Biochemist: A tyrosine near the C terminus stands out on our target, an Actinomycetes Tetracyclin repressor-like C-terminal domain-containing protein.

The target sequence is MTFPEVSTELRQSLERHRFSLRPQPDARPGEEIVGVVLEDGGETFHAGRVDHHLGLWSAFAVVRNTGLFRLDEMGRHESFEDAVLDVLMSFTYVE

The starting 89-residue minibinder is SEVEELRRLTREELRRRGISNDLRSQLLQAVVVYIRGLPGSPPGEDLPENPSPEEIAEVGRERAKTDPRFRRIQRAVFREVFYNPERLQ

Folding the sequences together gives this model.
Amino acid sequence: MTFPEVSTELRQSLERHRFSLRPQPDARPGEEIVGVVLEDGGETFHAGRVDHHLGLWSAFAVVRNTGLFRLDEMGRHESFEDAVLDVLMSFTYVE
Amino acid sequence: SEVEELRRLTREELRRRGISNDLRSQLLQAVVVYIRGLPGSPPGEDLPENPSPEEIAEVGRERAKTDPRFRRIQRAVFREVFYNPERLQ
């Protein structure tokens, strides 16, 4: 399925940094999931995702915790674009 | 497993795969500006005078856990830098 329209600025910035947004075919009714994906050199890494439920987008980012990568909820947003930015900012801090 | 493979990735490798060092540096500088702009905070109390990138990132991560205003400001700065390529070095 589709996802909300993003600004021209976000679209261009995602491409510049080799990110893309991938709608996930959702197995659960009433939920929308859009992956935030880093593609580089033919390899794909998930930076995180945004989940839409009941009018809010929850941002989940891959973070490092005790030597392991895990997916943590960063925040909830009314704006799809703000949720995507929250994932990207949080991923930028990964050590 | 996939989890074990991600565990071996270093910060530098992840950056080389998609996030420029300039973007991270700009985000880290915004952390410094915010922390040093707080009222009543002398230089060096929360952050050394010449902090390493790792020290800056740690302060930013720890502060964001307890200060939602800080996180909102970081996101706004990130958006400005991320959208605006002339701000990347």
């Amino acid at each position: 399925m589709t996802f909300p329209e993003v600004s021209t600025e976000l679209r261009q910035s995602l491409e510049r940094h080799r990110f893309s947004l991938r709608p996930q075919p959702d197995a659960r009714p009433g939920e929308e999931i859009v992956g935030v994906v880093l593609e580089d050199g033919g390899e794909t890494f998930h930076a995180g995702r945004v989940d839409h439920h009941l009018g809010l987008w929850s941002a989940f980012a891959v973070v490092r915790n005790t030597g392991l990568f895990r997916l943590d909820e960063m925040g909830r947003h009314e704006s799809f674009e703000d949720a995507v930015l929250d994932v990207l900012m949080s991923f930028t801090y990964v050590e | 497993s996939e989890v074990e493979e991600l565990r071996r990735l270093t910060r530098e490798e992840l950056r080389r795969r998609g996030i420029s060092n300039d973007l991270r540096s700009q985000l880290l500088q915004a952390v410094v500006v915010y922390i040093r702009g707080l009222p009543g905070s002398p230089p060096g109390e929360d952050l050394p005078e010449n902090p390493s990138p790792e020290e800056i990132a740690e302060v930013g991560r720890e502060r964001a856990k307890t200060d939602p205003r800080f996180r909102r400001i970081q996101r706004a700065v990130f958006r400005e830098v991320f959208y605006n390529p002339e701000r990347l070095q």

Structural biologist: All structures and outcomes here are computed predictions, unsupported by experiment. Mutations always refer to the binder, and their contact partners belong to the target.

Biochemist: We begin with R7S, R71F, F82W and P85T. Binder R7 touches target L68, R71 meets M74 and D86, F82 meets S13, R16, H17 and L88, and P85 touches R16. Does this hurt or help?

Structural biologist: It hurts predicted binding badly. No reliable pose emerges, so contacts cannot explain why.

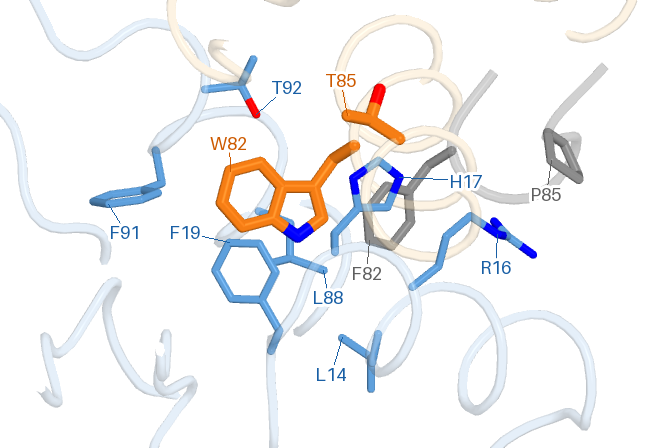
F82W and P85T overlaid on the earlier pose near target R16, H17 and L88, with old side chains gray, new ones orange and target residues blue. These views use one predicted model apiece and draw its polar contacts as dashes; the text counts only contacts that most of the models share.

Biochemist: Binder L6 touches target F45 and F69, V31 grazes Y93, R71 pairs with D86, and F78 covers L85, L88 and M89. Do L6G, V31Y, R71M and F78M enhance binding?

Structural biologist: No, they reduce predicted binding. The placement is uncertain, and no single mutation can be blamed.

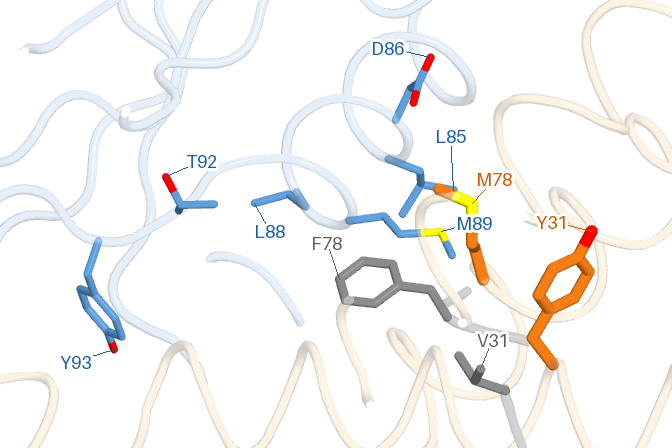
F78M and V31Y near target L85, M89 and Y93.

Biochemist: Next come L6K, R17D, I19L and Y83H. Binder L6 touches target F45 and F69, R17 meets D40 and E43, I19 meets F19 and T92, and Y83 hydrogen-bonds to E81. Tighter or looser?

Structural biologist: Looser than the reference, as modelled, with no dependable contacts to interpret.

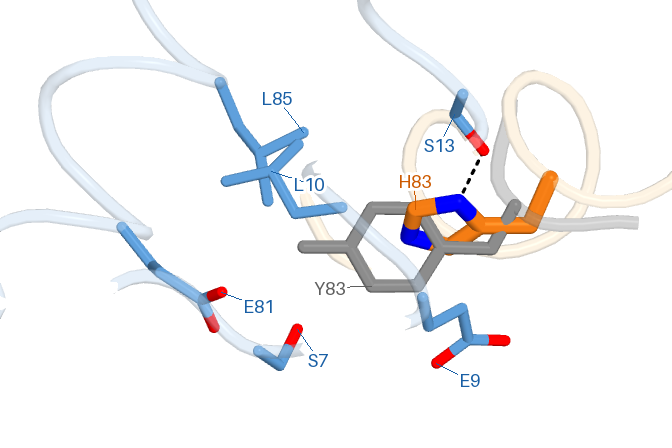
Y83H near target E9, L10 and E81.

Biochemist: Binder R17 pairs with target E43, while R75, F78 and Y83 share L85. Do R17W, R75Q, F78L and Y83L weaken or strengthen the grip?

Structural biologist: They weaken the predicted grip. The pose is unresolved, though losing two aromatic rings may leave target L85 poorly covered.

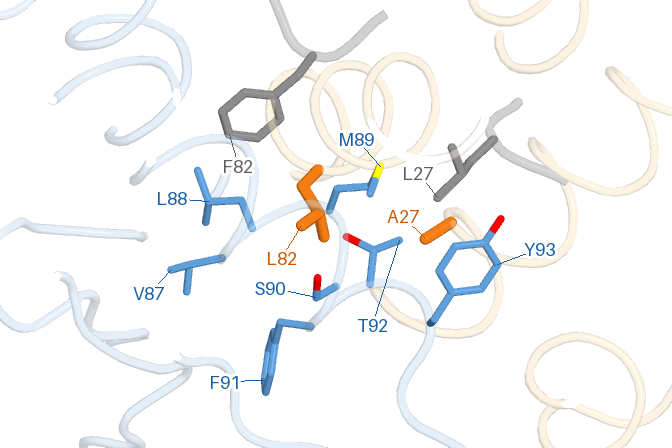
F82L and L27A overlaid on the earlier pose near target L88, M89 and T92.

Biochemist: That exchange concerns the fifth trial. The fourth combines R7I, L27A, F82L and P85A. Binder R7 touches target L68, L27 spans M89, T92 and Y93, F82 meets H17 and L88, and P85 touches R16. Does this hurt or help?

Structural biologist: It hurts greatly in the prediction, again without a settled pose. Smaller side chains may leave gaps. Neither this set nor the one containing F78L and Y83L replaces the starting design.

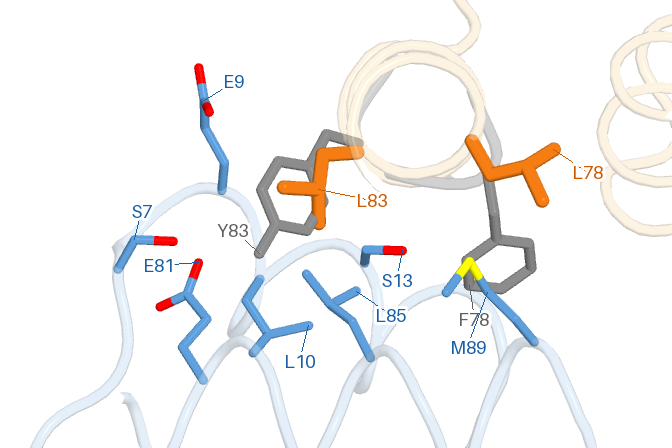
Y83L and F78L near target L10, L85 and M89.

Biochemist: Does R7L alone, replacing the helix 1 arginine against target L68, enhance binding?

Structural biologist: Yes, predicted binding improves greatly, and this becomes the reference. The leucine makes no lasting target contact, but the binder shifts. Its R11, R17 and I19 lose contacts, while R24 gains a hydrogen bond to the target T92 backbone and R61 reaches Y93. The benefit probably comes from this repositioning.

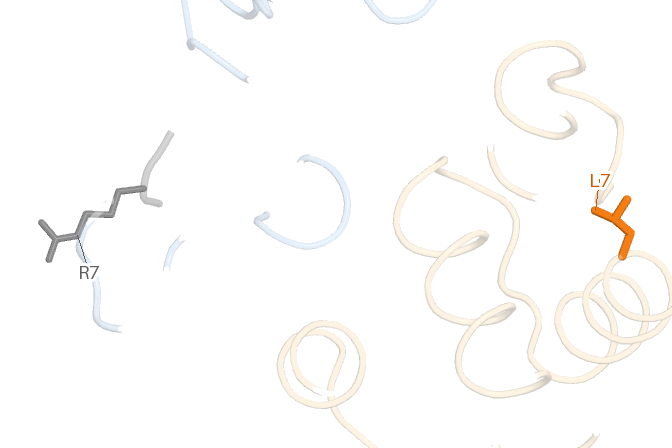
R7L, with the old binder laid onto the new pose and no target residue close enough to draw.

Biochemist: Binder F82, in helix 4, now sits among target S13, L14, H17, L85 and L88. Does F82R bind more tightly or more loosely?

Structural biologist: Far more loosely, by prediction, with no trustworthy pose. This leucine-lined pocket probably accommodates a charge poorly.

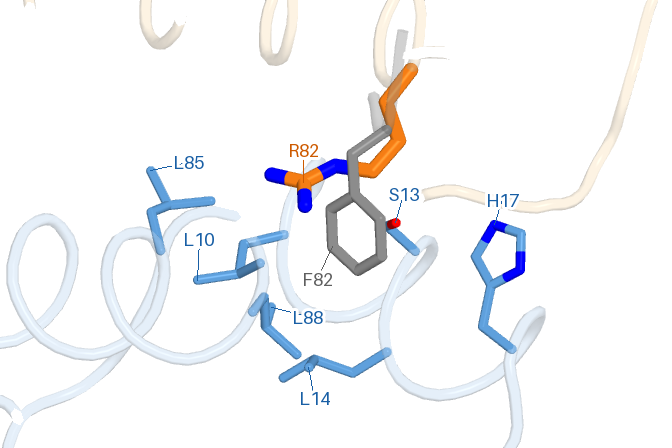
F82R near target L14, H17, L85 and L88.

Biochemist: Binder L27, in helix 2, now touches only target T92, and V81 has no steady partner. Do L27F and V81L weaken or strengthen the grip?

Structural biologist: They greatly strengthen the modelled grip, and both are kept. Binder F27 spans target M89, T92 and Y93, while L81 remains without a partner. The broader ring plausibly fills that surface better, although the mutations are not separated.

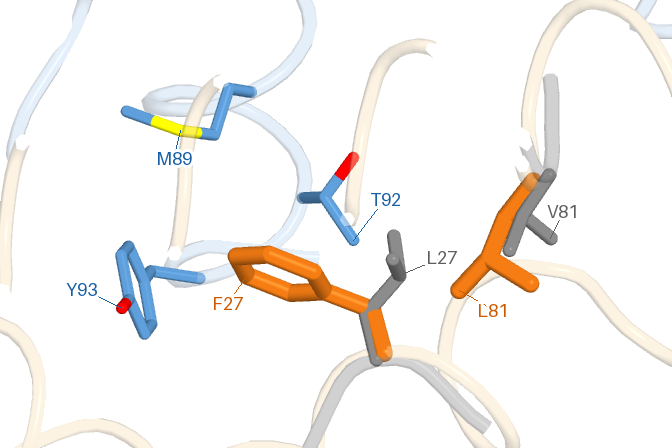
L27F and V81L, with target M89, T92 and Y93.

Biochemist: Binder R61 grazes target Y93, and R71 bonds to the M74 backbone and salt-bridges D86. Do R61M and R71A hurt or help?

Structural biologist: They hurt predicted binding. Binder M61 only brushes target M74, and A71 holds nothing. Losing the polar links of R71 may contribute.

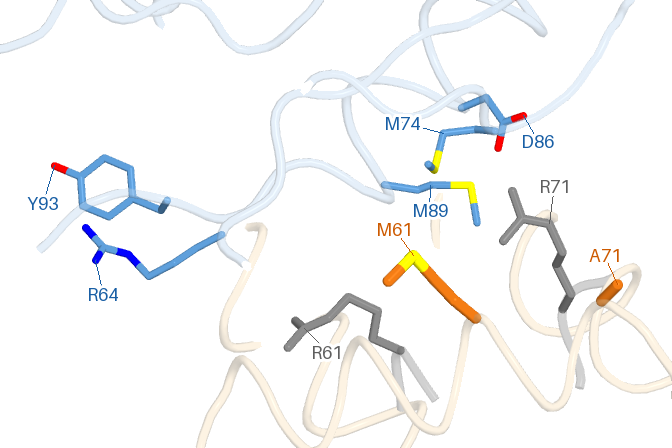
R61M and R71A near target M74, D86 and Y93.

Biochemist: Binder L28 rests against target Y93, while E62 has no steady partner. Do L28P and E62R enhance binding?

Structural biologist: No, computed binding falls sharply. Binder P28 just grazes target T92, and R79 loses D82 and L85, despite new salt bridges elsewhere. Proline lacks a backbone hydrogen-bond donor and may unsettle helix 2 in this combination.

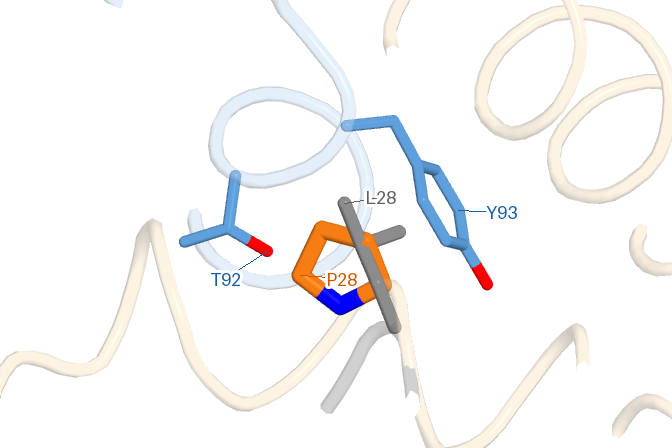
L28P near target T92 and Y93.

Biochemist: Now L28P comes with G60A, at a helix 3 glycine that skims the same target Y93. Tighter or looser?

Structural biologist: Neither; it is predicted to bind about as well, and the reference stays. Binder P28 lies against target T92 and Y93, and binder P53 and I56 also reach Y93. That extra packing may offset a cost of proline.

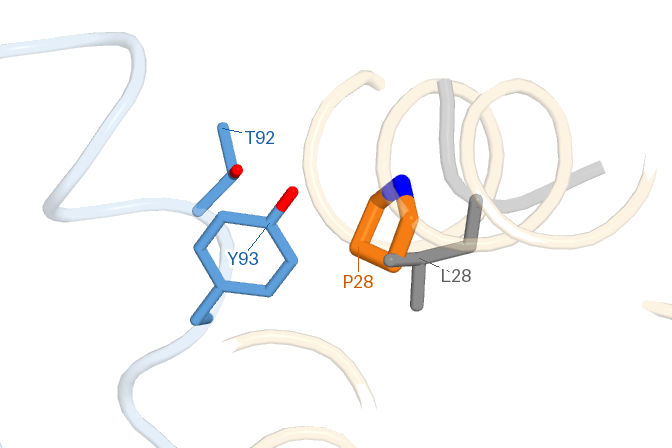
L28P beside target T92 and Y93.

Biochemist: Binder L23 touches target H17, and F27 covers M89, T92 and Y93. Do L23Y and F27I weaken or strengthen the grip?

Structural biologist: They severely weaken the predicted grip. Binder Y23 adds target F19 and a bond to the L88 backbone, but I27 scarcely reaches M89, and binder R71 and R79 lose salt bridges. The gains apparently cannot cover those losses.

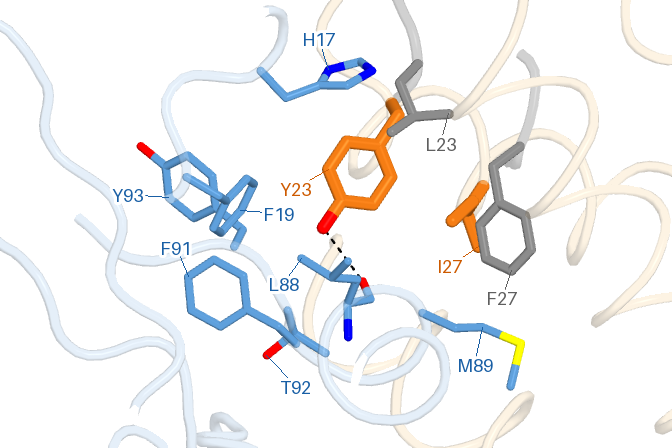
L23Y and F27I near target H17, F19 and M89.

Biochemist: Does L28P alone, removing the leucine against target Y93, hurt or help?

Structural biologist: It hurts predicted binding badly. Binder P28 only brushes target T92. Since adding G60A brings this variant level with the reference, the alanine appears to compensate for the proline.

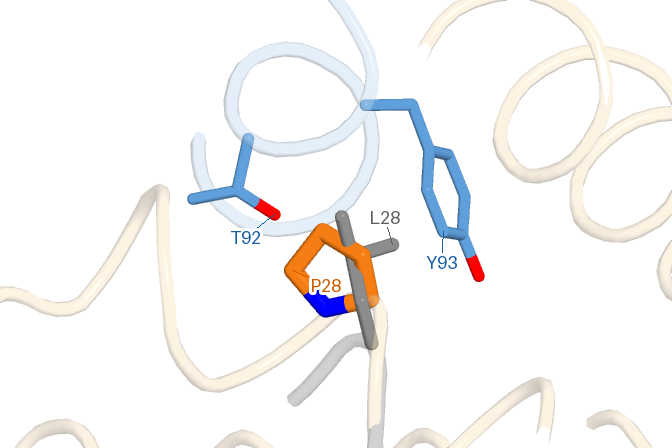
L28P with target T92 and Y93.

Biochemist: Binder T10, G44 and S52 lack steady partners, and G60 skims target Y93. Do T10A, G44D, S52T and G60A enhance binding?

Structural biologist: Yes, they enhance predicted binding, and all four enter the reference. Binder A60 settles against target Y93, although R75 loses its salt bridge to D86. The added methyl is a plausible cause, consistent with the proline comparison, but the other mutations may contribute.

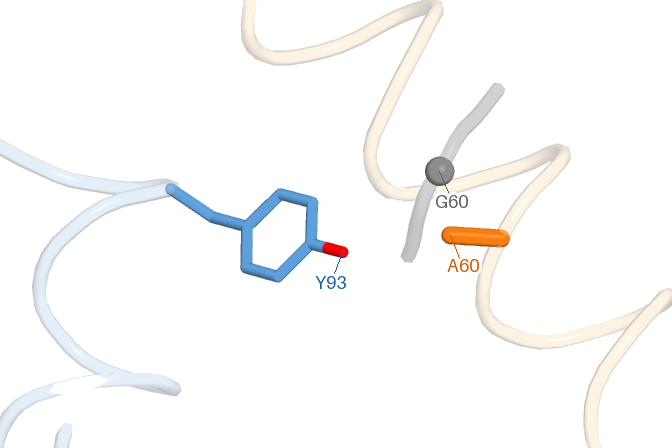
G60A beside target Y93.

Biochemist: Next are F27Y, R75I, F82V and P85D. Binder F27 spans target M89, T92 and Y93, R75 touches M89, F82 fills its pocket, and P85 meets R16. Tighter or looser?

Structural biologist: Much looser, as modelled. The pose shifts, binder Y27 retains only target M89, and V82 touches just L10 and L85. Binder D85 salt-bridges target R16, but that seems insufficient against the lost packing and two lost backbone bonds from binder R24.

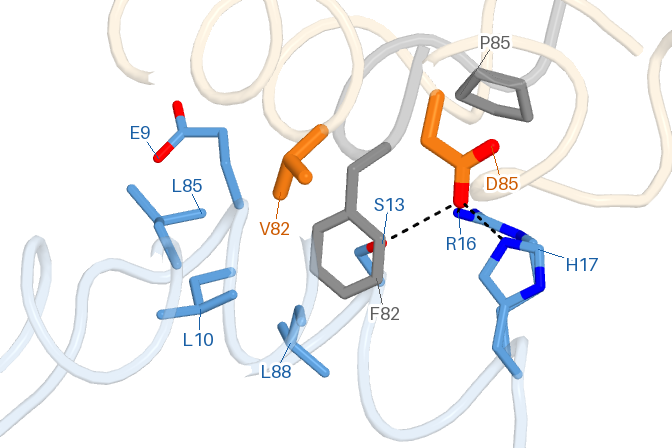
F82V and P85D near target L10, R16 and L85.

Biochemist: Do F27I and F82L, replacing the rings against target M89 and L88, weaken or strengthen the grip?

Structural biologist: They weaken the computed grip. The binder moves, its I27 has no lasting contact, and L82 keeps only target S13. Hydrophobicity alone seems inadequate without the size and flatness of the rings.

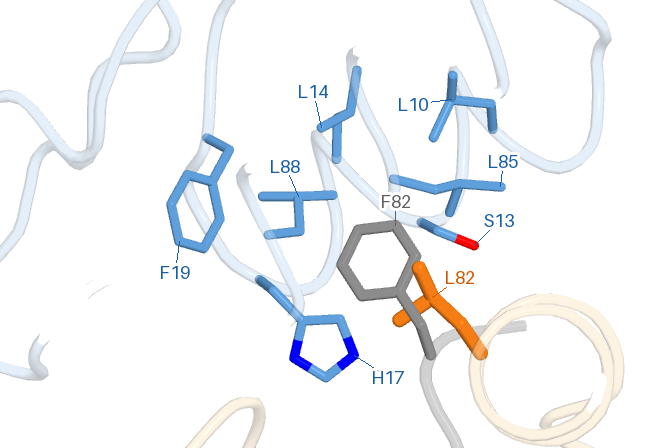
F82L near target S13, H17 and L88.

Biochemist: Binder R24 bonds to the target backbone from T92 to E95, A57 touches Y93, R75 touches M89, and F78 covers L85, L88 and M89. Do R24M, A57L, R75E and F78L hurt or help?

Structural biologist: They hurt predicted binding severely, leaving no credible pose. Methionine cannot supply arginine's side-chain hydrogen bonds, and glutamate may repel target D86, but neither effect is isolated.

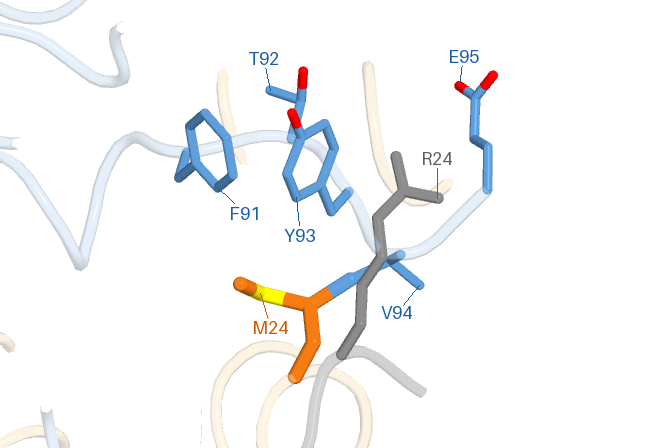
R24M near target T92, Y93, V94 and E95.

Biochemist: With binder R75 on target M89 and F82 among L14, L85 and L88, do R75L and F82H enhance binding?

Structural biologist: No, predicted binding drops steeply. Binder L75 touches target L85, D86 and M89, but H82 loses all three leucines while retaining S13, R16 and H17. Binder R24 also loses contacts. Histidine is probably too polar for the pocket, though R75L may share responsibility.

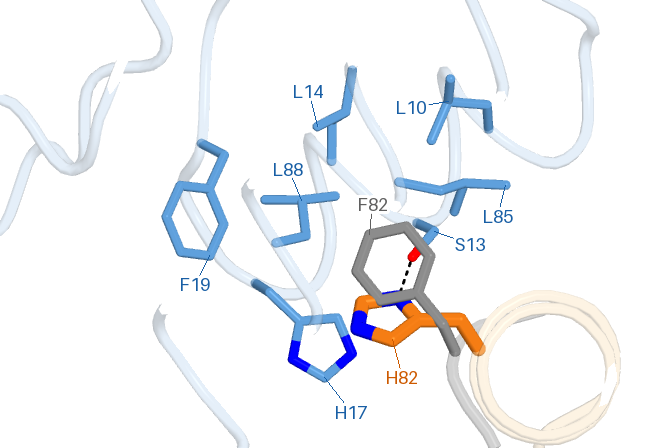
F82H near target S13, L14, H17 and L88.

Biochemist: Which design is best overall?

Structural biologist: The one carrying R7L, T10A, L27F, G44D, S52T, G60A and V81L. It has a confidently modelled interface and far better predicted binding than the start.

Its sequence is SEVEELLRLAREELRRRGISNDLRSQFLQAVVVYIRGLPGSPPDEDLPENPTPEEIAEVARERAKTDPRFRRIQRAVFRELFYNPERLQ

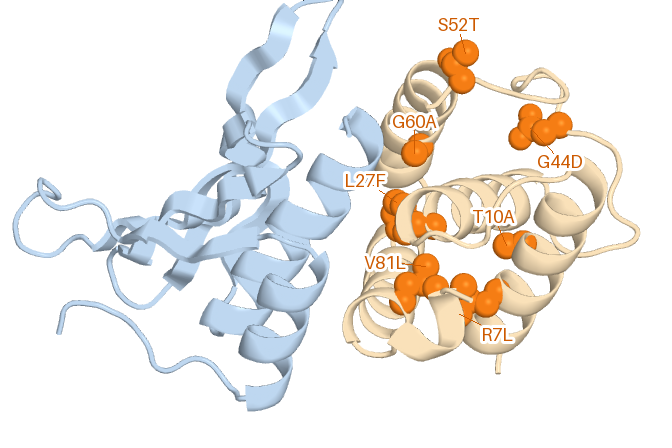
The final complex, with the target pale blue, the binder pale orange and side chains that differ from the start as orange spheres.

Biochemist: What does this target want from a binder?

Structural biologist: The predictions favor phenylalanine at binder position 82, among target L14, H17, L85 and L88, and at position 27, across M89, T92 and Y93. Binder L28, A57 and A60 surround target Y93 with nonpolar packing. Binder F78 and Y83 cover target L85, though they are only ever changed alongside other residues.

Around that core, the favored design uses arginines: binder R24 holds the target's C-terminal backbone, R71 pairs with D86, and R79 with E81. Leucine is preferred to arginine at binder position 7, apparently indirectly. The predictions argue against charged, polar or smaller residues at 82, isoleucine at 27, stripping the interface's polar links, and proline at 28 without alanine at 60.